The site on this alpha/beta fold hydrolase from Bacilli posed two chemical problems at once: a strand with backbone groups available for hydrogen bonding, and beside it a largely nonpolar helical surface to be shielded from water. The starting design was a 63-residue minibinder with four strands and a helix. All structures and binding outcomes here were computed, and none was measured.

Target sequence: MQNGALSELLSHWKLENPYIIGHDFGGSTVLRTHLLNEVSFSKIILVDPVAVAPWGSTFFRHVKNYEDAFQGIPEYIHEEIVSTYVKGAMHKEVSVETLEGIKRPRLGKQGQEAFYRQIVQANQKYTDEVEPLYKSINVPVLILWGEEDTWIPLERGQKLHERVSTSSFVTIPEAGHLCRKINQQPCYLIY

Starting binder: MSDPDVVIVEEDESADGRAARVRVRDPDGPEEETVFVFRRGRLPILAAETPEALRLFLRRLAR

Computed backbone of the complex, before any changes:
């Protein structure tokens, strides 16, 4: 769906062979657009992309396999799980106000139920459909990965790099999954 | 040193997300650069005709 919309927008705006950056699920969409819609890019830049199964970390997979166990965790323990989970995505740039704003919807009975249910409902088909096609990618690909990304382990980036022969793999020190800046500089400028 | 000039040229809003075509211009340069932003959820997809246009746009966003 999103890859069809992206393909149509690029055509409508007459952007041919663009340089393109995709982050997280945006990375999946860029890859699907290239492989399924046959859209050409001059270079693909992927930042901590969702690209290779299994999705997420060991925590993510345990939740998918054992949802009822996580739904039953006492609220005060669940709150600390959410805190650790969010901090792993943001690493060094977490203000108290920002952290509380992200945590609050995921707390309480309804918040806990929604938090774990959302993880279980994630549909891996979005990358499963294209993962066998990665070896056919012939355009330059730059893979950027935050070394402190606890949402998608660095190992997933290494596997992606192994499957894409035209790729370069570069890690970003002291960066989490959602890092926007390193030492006051935008993370993307290193490309 | 001045921030790059960014002007939204066109917007598109659909059930699949928001997209904007933007013009980015280096105030010290003679050429107009175009960056296309396709967003789904919180994390953007950025496309441009040149890597320089992407770098200019990203510097503007870092402010």
């Amino acid at each position: 769906m999103q890859n069809g919309a992206l393909s149509e927008l690029l055509s409508h705006w007459k952007l041919e062979n663009p340089y393109i950056i995709g982050h997280d699920f945006g990375g999946s969409t860029v890859l699907r657009t290239h492989l399924l819609n046959e859209v050409s890019f001059s270079k693909i830049i992927l930042v901590d992309p969702v690209a290779v199964a299994p999705w997420g970390s060991t925590f993510f997979r345990h939740v998918k396999n054992y949802e009822d166990a996580f739904q039953g965790i006492p609220e005060y323990i669940h709150e600390e799980i959410v805190s650790t989970y969010v901090k792993g995505a943001m690493h060094k740039e977490v203000s108290v106000e920002t952290l509380e704003g992200i945590k609050r919807p995921r707390l309480g009975k309804q918040g806990q139920e929604a938090f774990y249910r959302q993880i279980v409902q994630a549909n891996q088909k979005y990358t499963d459909e294209v993962e066998p096609l990665y070896k056919s990618i012939n355009v330059p690909v730059l893979i950027l990965w935050g070394e402190e990304d606890t949402w998608i382990p660095l190992e997933r980036g290494q596997k992606l790099h192994e499957r894409v022969s035209t790729s370069s793999f570069v890690t970003i020190p002291e960066a989490g999954h959602l890092c926007r800046k390193i030492n006051q500089q935008p993370c993307y400028l290193i490309y | 040193m001045s921030d790059p000039d960014v002007v939204i040229v066109e917007e598109d809003e659909s059930a699949d997300g928001r997209a904007a075509r933007v013009r980015v211009r280096d105030p010290d340069g003679p050429e107009e650069e175009t960056v296309f932003v396709f967003r789904r959820g919180r994390l953007p997809i950025l496309a441009a005709e040149t890597p320089e246009a992407l770098r200019l746009f990203l510097r503007r966003l870092a402010r």

Each mutant was built on the template, the best design up to that point, and compared with it. Residues belong to the binder unless marked as the target's.

The first mutant was E10D+L54W. E10, on strand 1, hydrogen-bonded to and lay against target W13, while L54, on the helix, touched target Y19 and I21. The pair was predicted to be severely damaging, and no reliable binding mode emerged. The shorter acid may have fallen short of its partner, or the indole may have crowded the target strand.

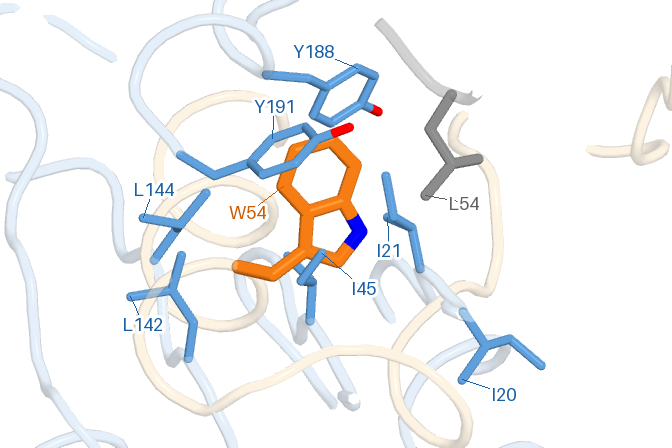
L54W near target Y188, Y191 and I21, with the old side chain gray, the new one orange and target residues blue. The close-ups each come from a single predicted structure, whose polar contacts are dashed; the text follows the consensus of the predictions, so the two can differ.

In I45M+E49D, the original isoleucine on strand 4 sat among target L6, I20, G26, T29 and V30, and the loop glutamate touched target L15. This mutant was expected to be a far weaker binder. It could not be placed with confidence, perhaps because flexible methionine fitted that pocket less well, although the shortened acid could also have contributed.

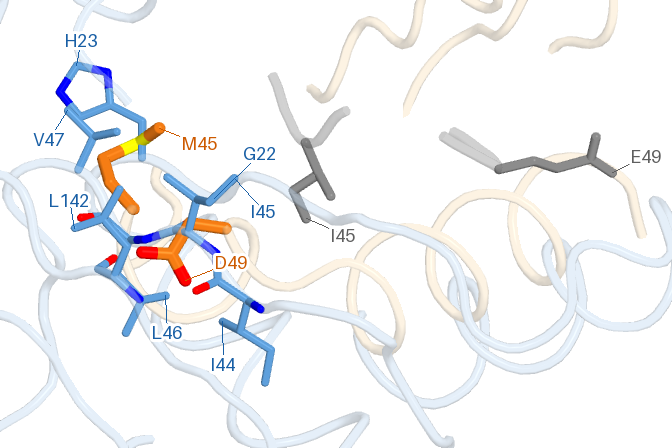
I45M+E49D, with target G22, H23 and L142 among the residues shown.

V7E put a charge on strand 1, where valine had no lasting contact with the target. It was predicted to be tolerated, with binding about unchanged, and was not kept. The glutamate found no partner either.

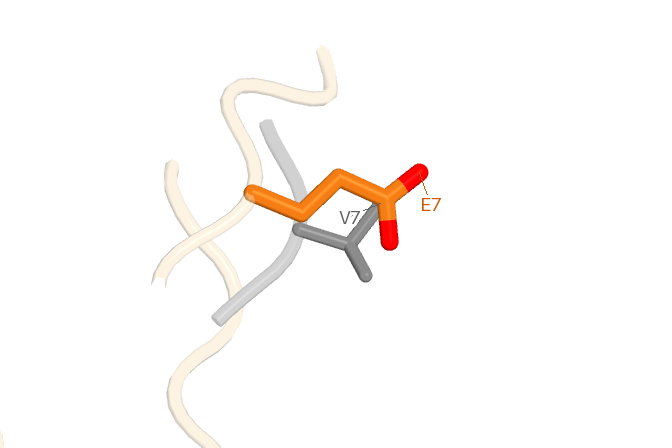
V7E, with no target residue close enough to show.

A15P replaced a loop alanine that also lay off the interface. The swap was computed to be neutral, so the template stayed. Proline made no steady contact, and the loop apparently accommodated its restricted backbone.

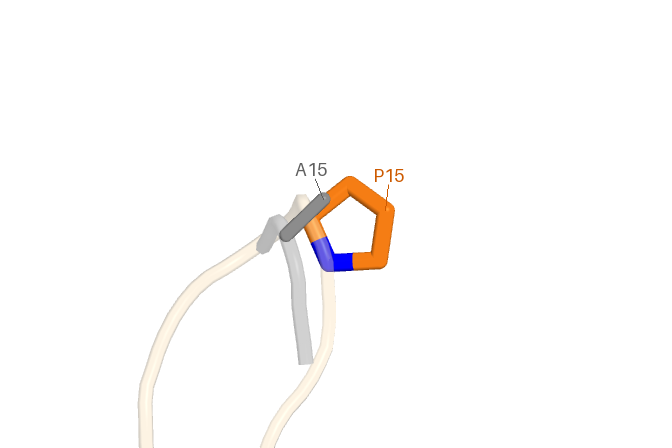
A15P, without any target residue in range.

F38G removed a ring on strand 3 that rested against target L6 and L9. This was predicted to diminish binding. Glycine held no contact, the binder shifted, and D16 came away from target A5. The ring had probably steadied the sheet by covering the two leucines, and glycine may also have loosened the strand.

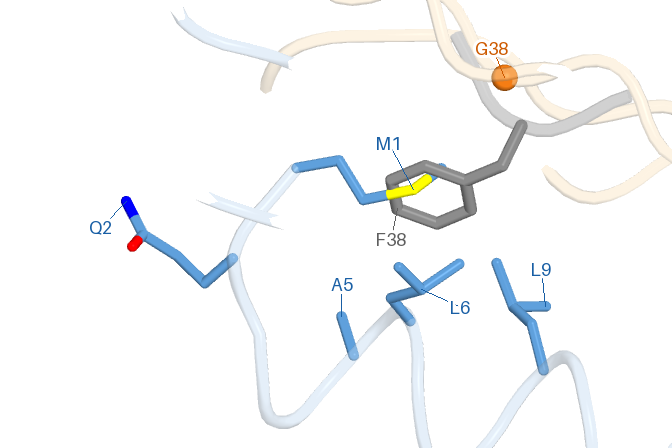
F38G beside target A5, L6 and L9.

E10M changed only the glutamate that hydrogen-bonded to target W13 and leaned on its ring. The mutant was predicted to bind much more weakly, and gave no trustworthy complex. Methionine cannot reproduce a carboxylate's hydrogen bonding, which offered a tentative explanation.

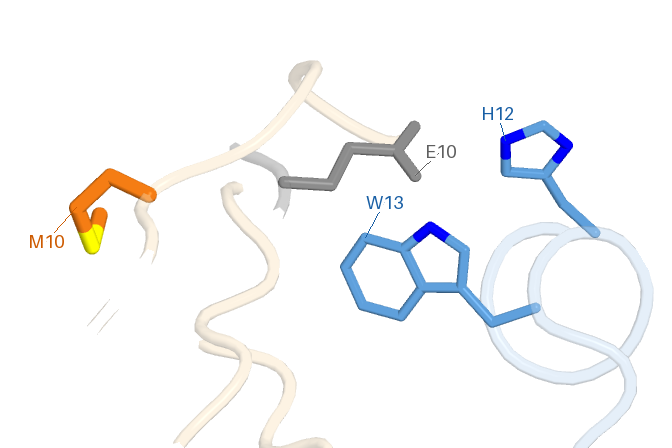
E10M near target H12 and W13.

P30G exchanged a strand 3 proline, which had no persistent target contact, for glycine. It was predicted to boost binding and became the template. G30 made no contact either, while E10 lost its hold on target W13 and D12 left target L9. The contacts did not explain the gain, though removing proline may have let the sheet relax. Evidently the E10 hydrogen bond was dispensable in this background.

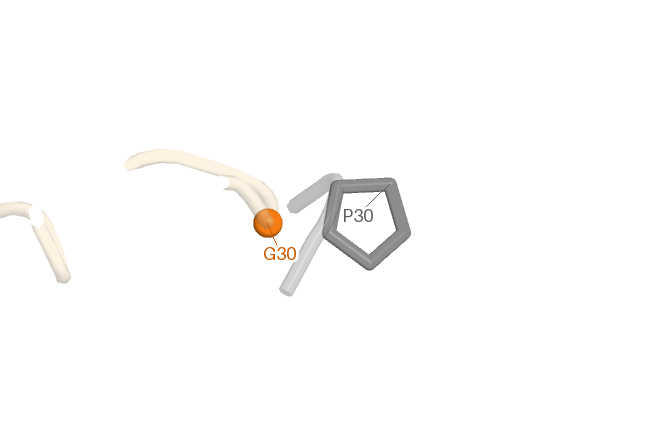
P30G, with no target residue near enough to appear.

On this template, I45K put lysine in place of the isoleucine surrounded by target L6, I20, G26, T29 and V30. It was computed to be strongly unfavorable. No convincing arrangement of the two chains remained, plausibly because burying a charge in a mostly nonpolar pocket is costly.

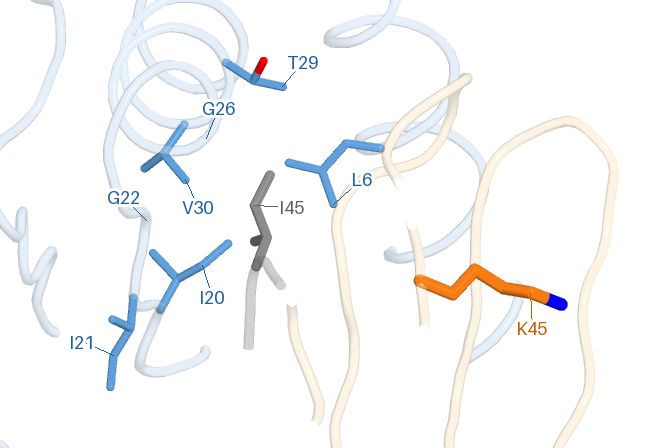
I45K among target L6, I20, G26, T29 and V30.

A47S+R55H altered a strand 4 alanine lying against target I20 and a helix arginine that grazed target Y191. Together they were predicted to diminish binding sharply, leaving the binder's position uncertain. A hydroxyl beside target I20 may have been poorly accommodated, but the two swaps were not separated.

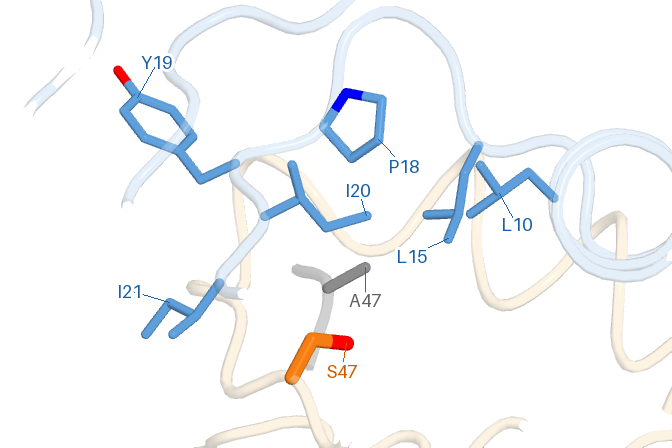
A47S near target L15, P18 and I20.

Next came L46F+R59F. L46 paired through its backbone with target I21, and R59, on the helix, only brushed target Y188. The mutant was expected to be a weaker binder. Yet F46 kept the backbone bond, F59 settled against target Y188, and L58 reached target I21. The added contacts left the loss unexplained.

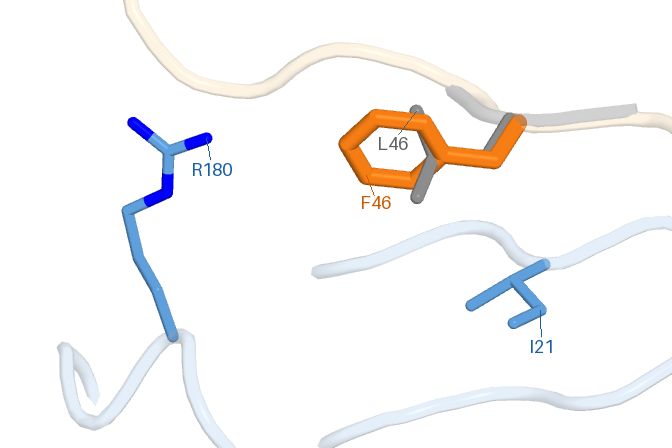
L46F with target I21 and R180.

R42D+I45L reversed the charge of a loop residue with no regular partner and replaced the pocket isoleucine with its isomer. The combination was predicted to be highly damaging, and yielded no dependable complex. Leucine branches one carbon farther out, so shape may have mattered as well as hydrophobicity. Alternatively, the new acid may have been unwelcome.

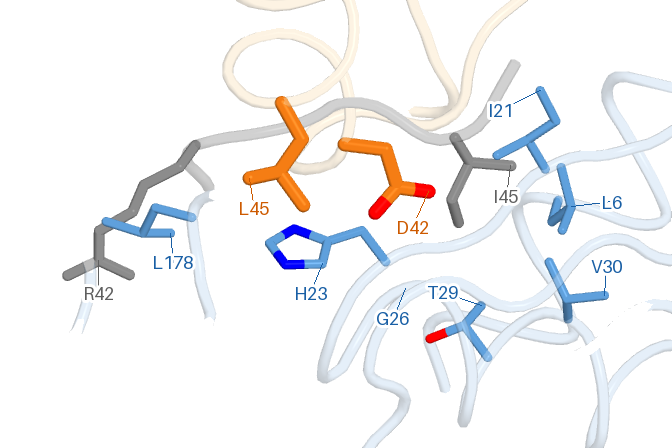
R42D+I45L with target L6, H23, T29 and V30.

A19W enlarged a strand 2 alanine that, in this template, nestled against target L9 and W13. This mutant was predicted to bind far more weakly. With no credible binding mode to inspect, the simplest inference was that an indole could not fit where a methyl group had.

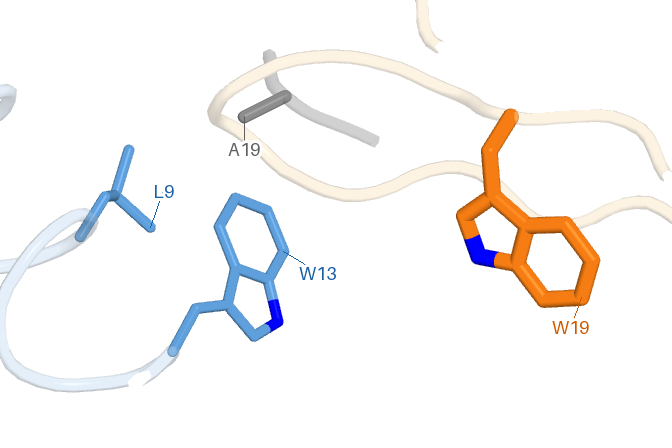
A19W beside target L9 and W13.

In A48P+L58Y, the alanine had shared a backbone hydrogen bond with target Y19, and the helix leucine had touched target Y188 and Y191. The result was computed to be very unfavorable, with no well-defined placement. Proline lacks an amide hydrogen and could have disrupted strand pairing, though the larger tyrosine might also have interfered.

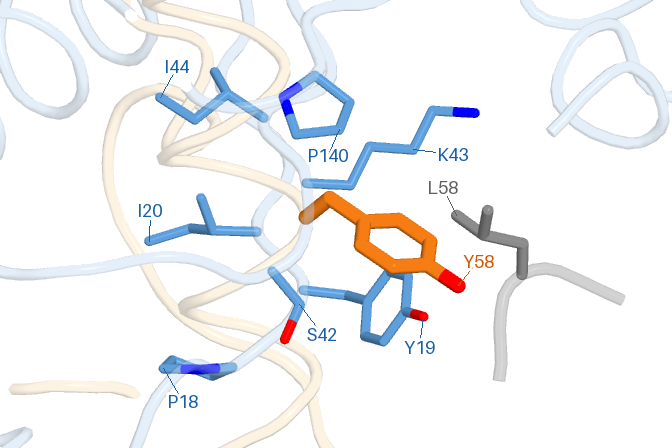
L58Y with target P18, Y19 and I20 among the residues shown.

I45Q, alone, replaced the isoleucine lodged between target I20 and the target helices. It was expected to give a much weaker binder, and no reliable complex was found. Even an uncharged amide probably paid too much for leaving water to enter this pocket.

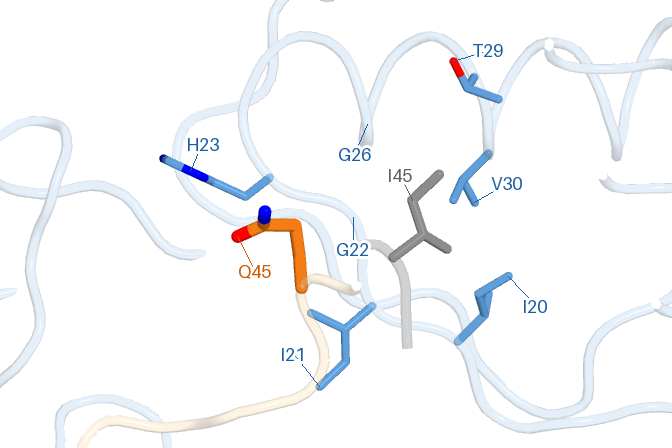
I45Q among target I20, G26, T29 and V30.

R40Q changed a strand 3 arginine that by now simply lay against target Q2. The swap was predicted to be advantageous and joined P30G in the template. Q40 still touched target Q2 and also met target T29, forming a hydrogen bond to it. Meanwhile F38 gained target A5 and lost target L10 and W13. The shorter, neutral side chain seemed to suit the pocket's polar rim.

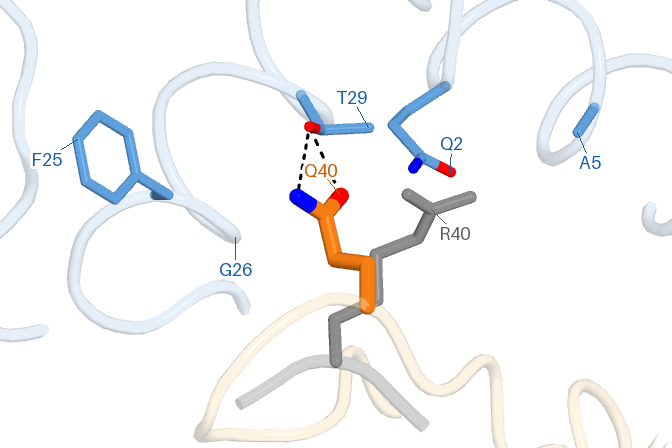
R40Q near target Q2, F25 and T29.

P44L+I45V changed neighbors on strand 4: a proline that skimmed target I21, and the pocket isoleucine. The pair was predicted to diminish binding greatly, and the binder sat differently. L44 touched target I21, Y188 and L189. V45 kept most of the pocket but lost target L6, and its backbone bonded to target I21 and H23. This suggested a slipped strand pairing and a less completely filled pocket, without isolating either swap.

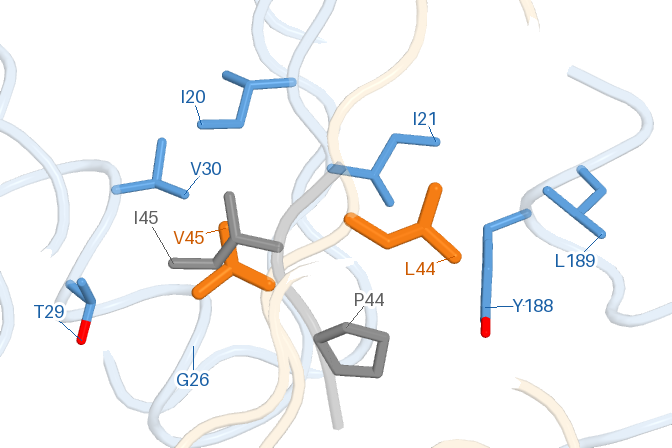
P44L+I45V with target I20, I21, V30, Y188 and L189.

L43I+A48G involved a strand 4 leucine that touched target H23 and L178, and the alanine paired with target Y19. It was computed to be markedly unfavorable, and the binder had no clear position. Glycine may have frayed the strand, or branching close to the backbone may have fitted poorly at position 43.

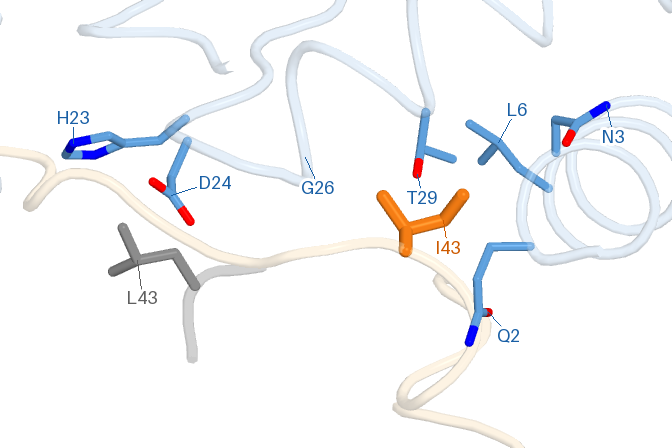
L43I near target Q2, H23, D24 and T29.

G29S+P44L combined a swap at a loop glycine away from the interface with one at the proline that lightly touched target I21. This mutant was predicted to bind more tightly and was kept. S29 made no steady contact, but L44 formed a backbone hydrogen bond with target H23. R42 now lay against target D24 and F25, while Q40 traded its earlier contacts for a hydrogen bond to target Q2. Replacing proline frees a backbone amide, which plausibly extended the strand pairing. Any benefit depended on context, given the result for P44L+I45V, and a contribution from G29S could not be excluded.

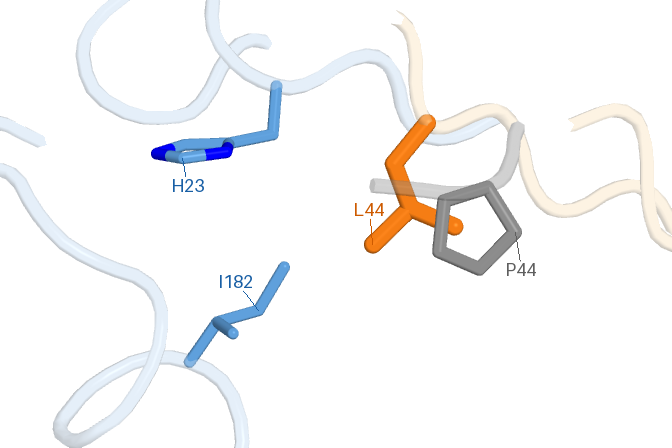
P44L beside target H23 and I182.

The best design overall carried G29S+P30G+R40Q+P44L. It was predicted to bind far more tightly than the start, with a confidently modelled interface.

Final binder: MSDPDVVIVEEDESADGRAARVRVRDPDSGEEETVFVFRQGRLLILAAETPEALRLFLRRLAR

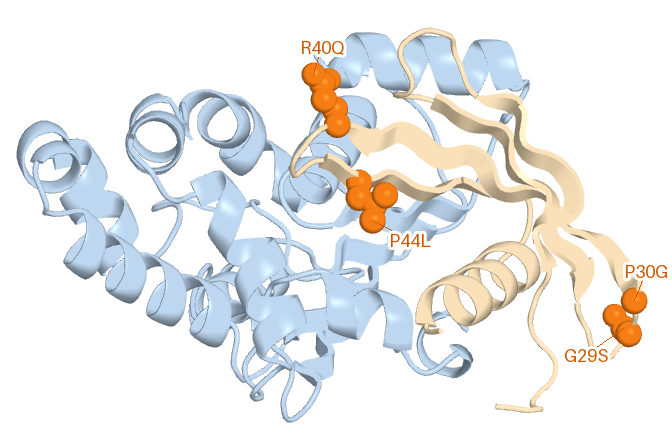
The final complex, with the target pale blue, the binder pale orange and side chains that differ from the start as orange spheres.

The predictions favored a binder that paired a strand with the target's, through backbone bonds from L44, L46 and A48 to target H23, I21 and Y19. From that strand, isoleucine at 45 filled the nonpolar pocket. Phenylalanine at 38 covered target L6 and L9, F36 lay against target W13 and L15, and small alanines suited positions 19 and 47. On the helix, L54 and L58 added nonpolar cover over target I21. Polar side chains sat at the rim, where R18 and Q40 hydrogen-bonded to target Q2 and R42 formed a salt bridge with target D24.

Single swaps argued against polarity or charge at 45, bulk at 19, loss of the ring at 38 and, in the starting design, methionine at 10. Paired swaps cast less certain doubt on even nonpolar substitutes at 45, on proline or glycine at 48, and on added aromatics along the helix. What the predictions favored was an uninterrupted pairing strand flanked by closely fitting nonpolar side chains.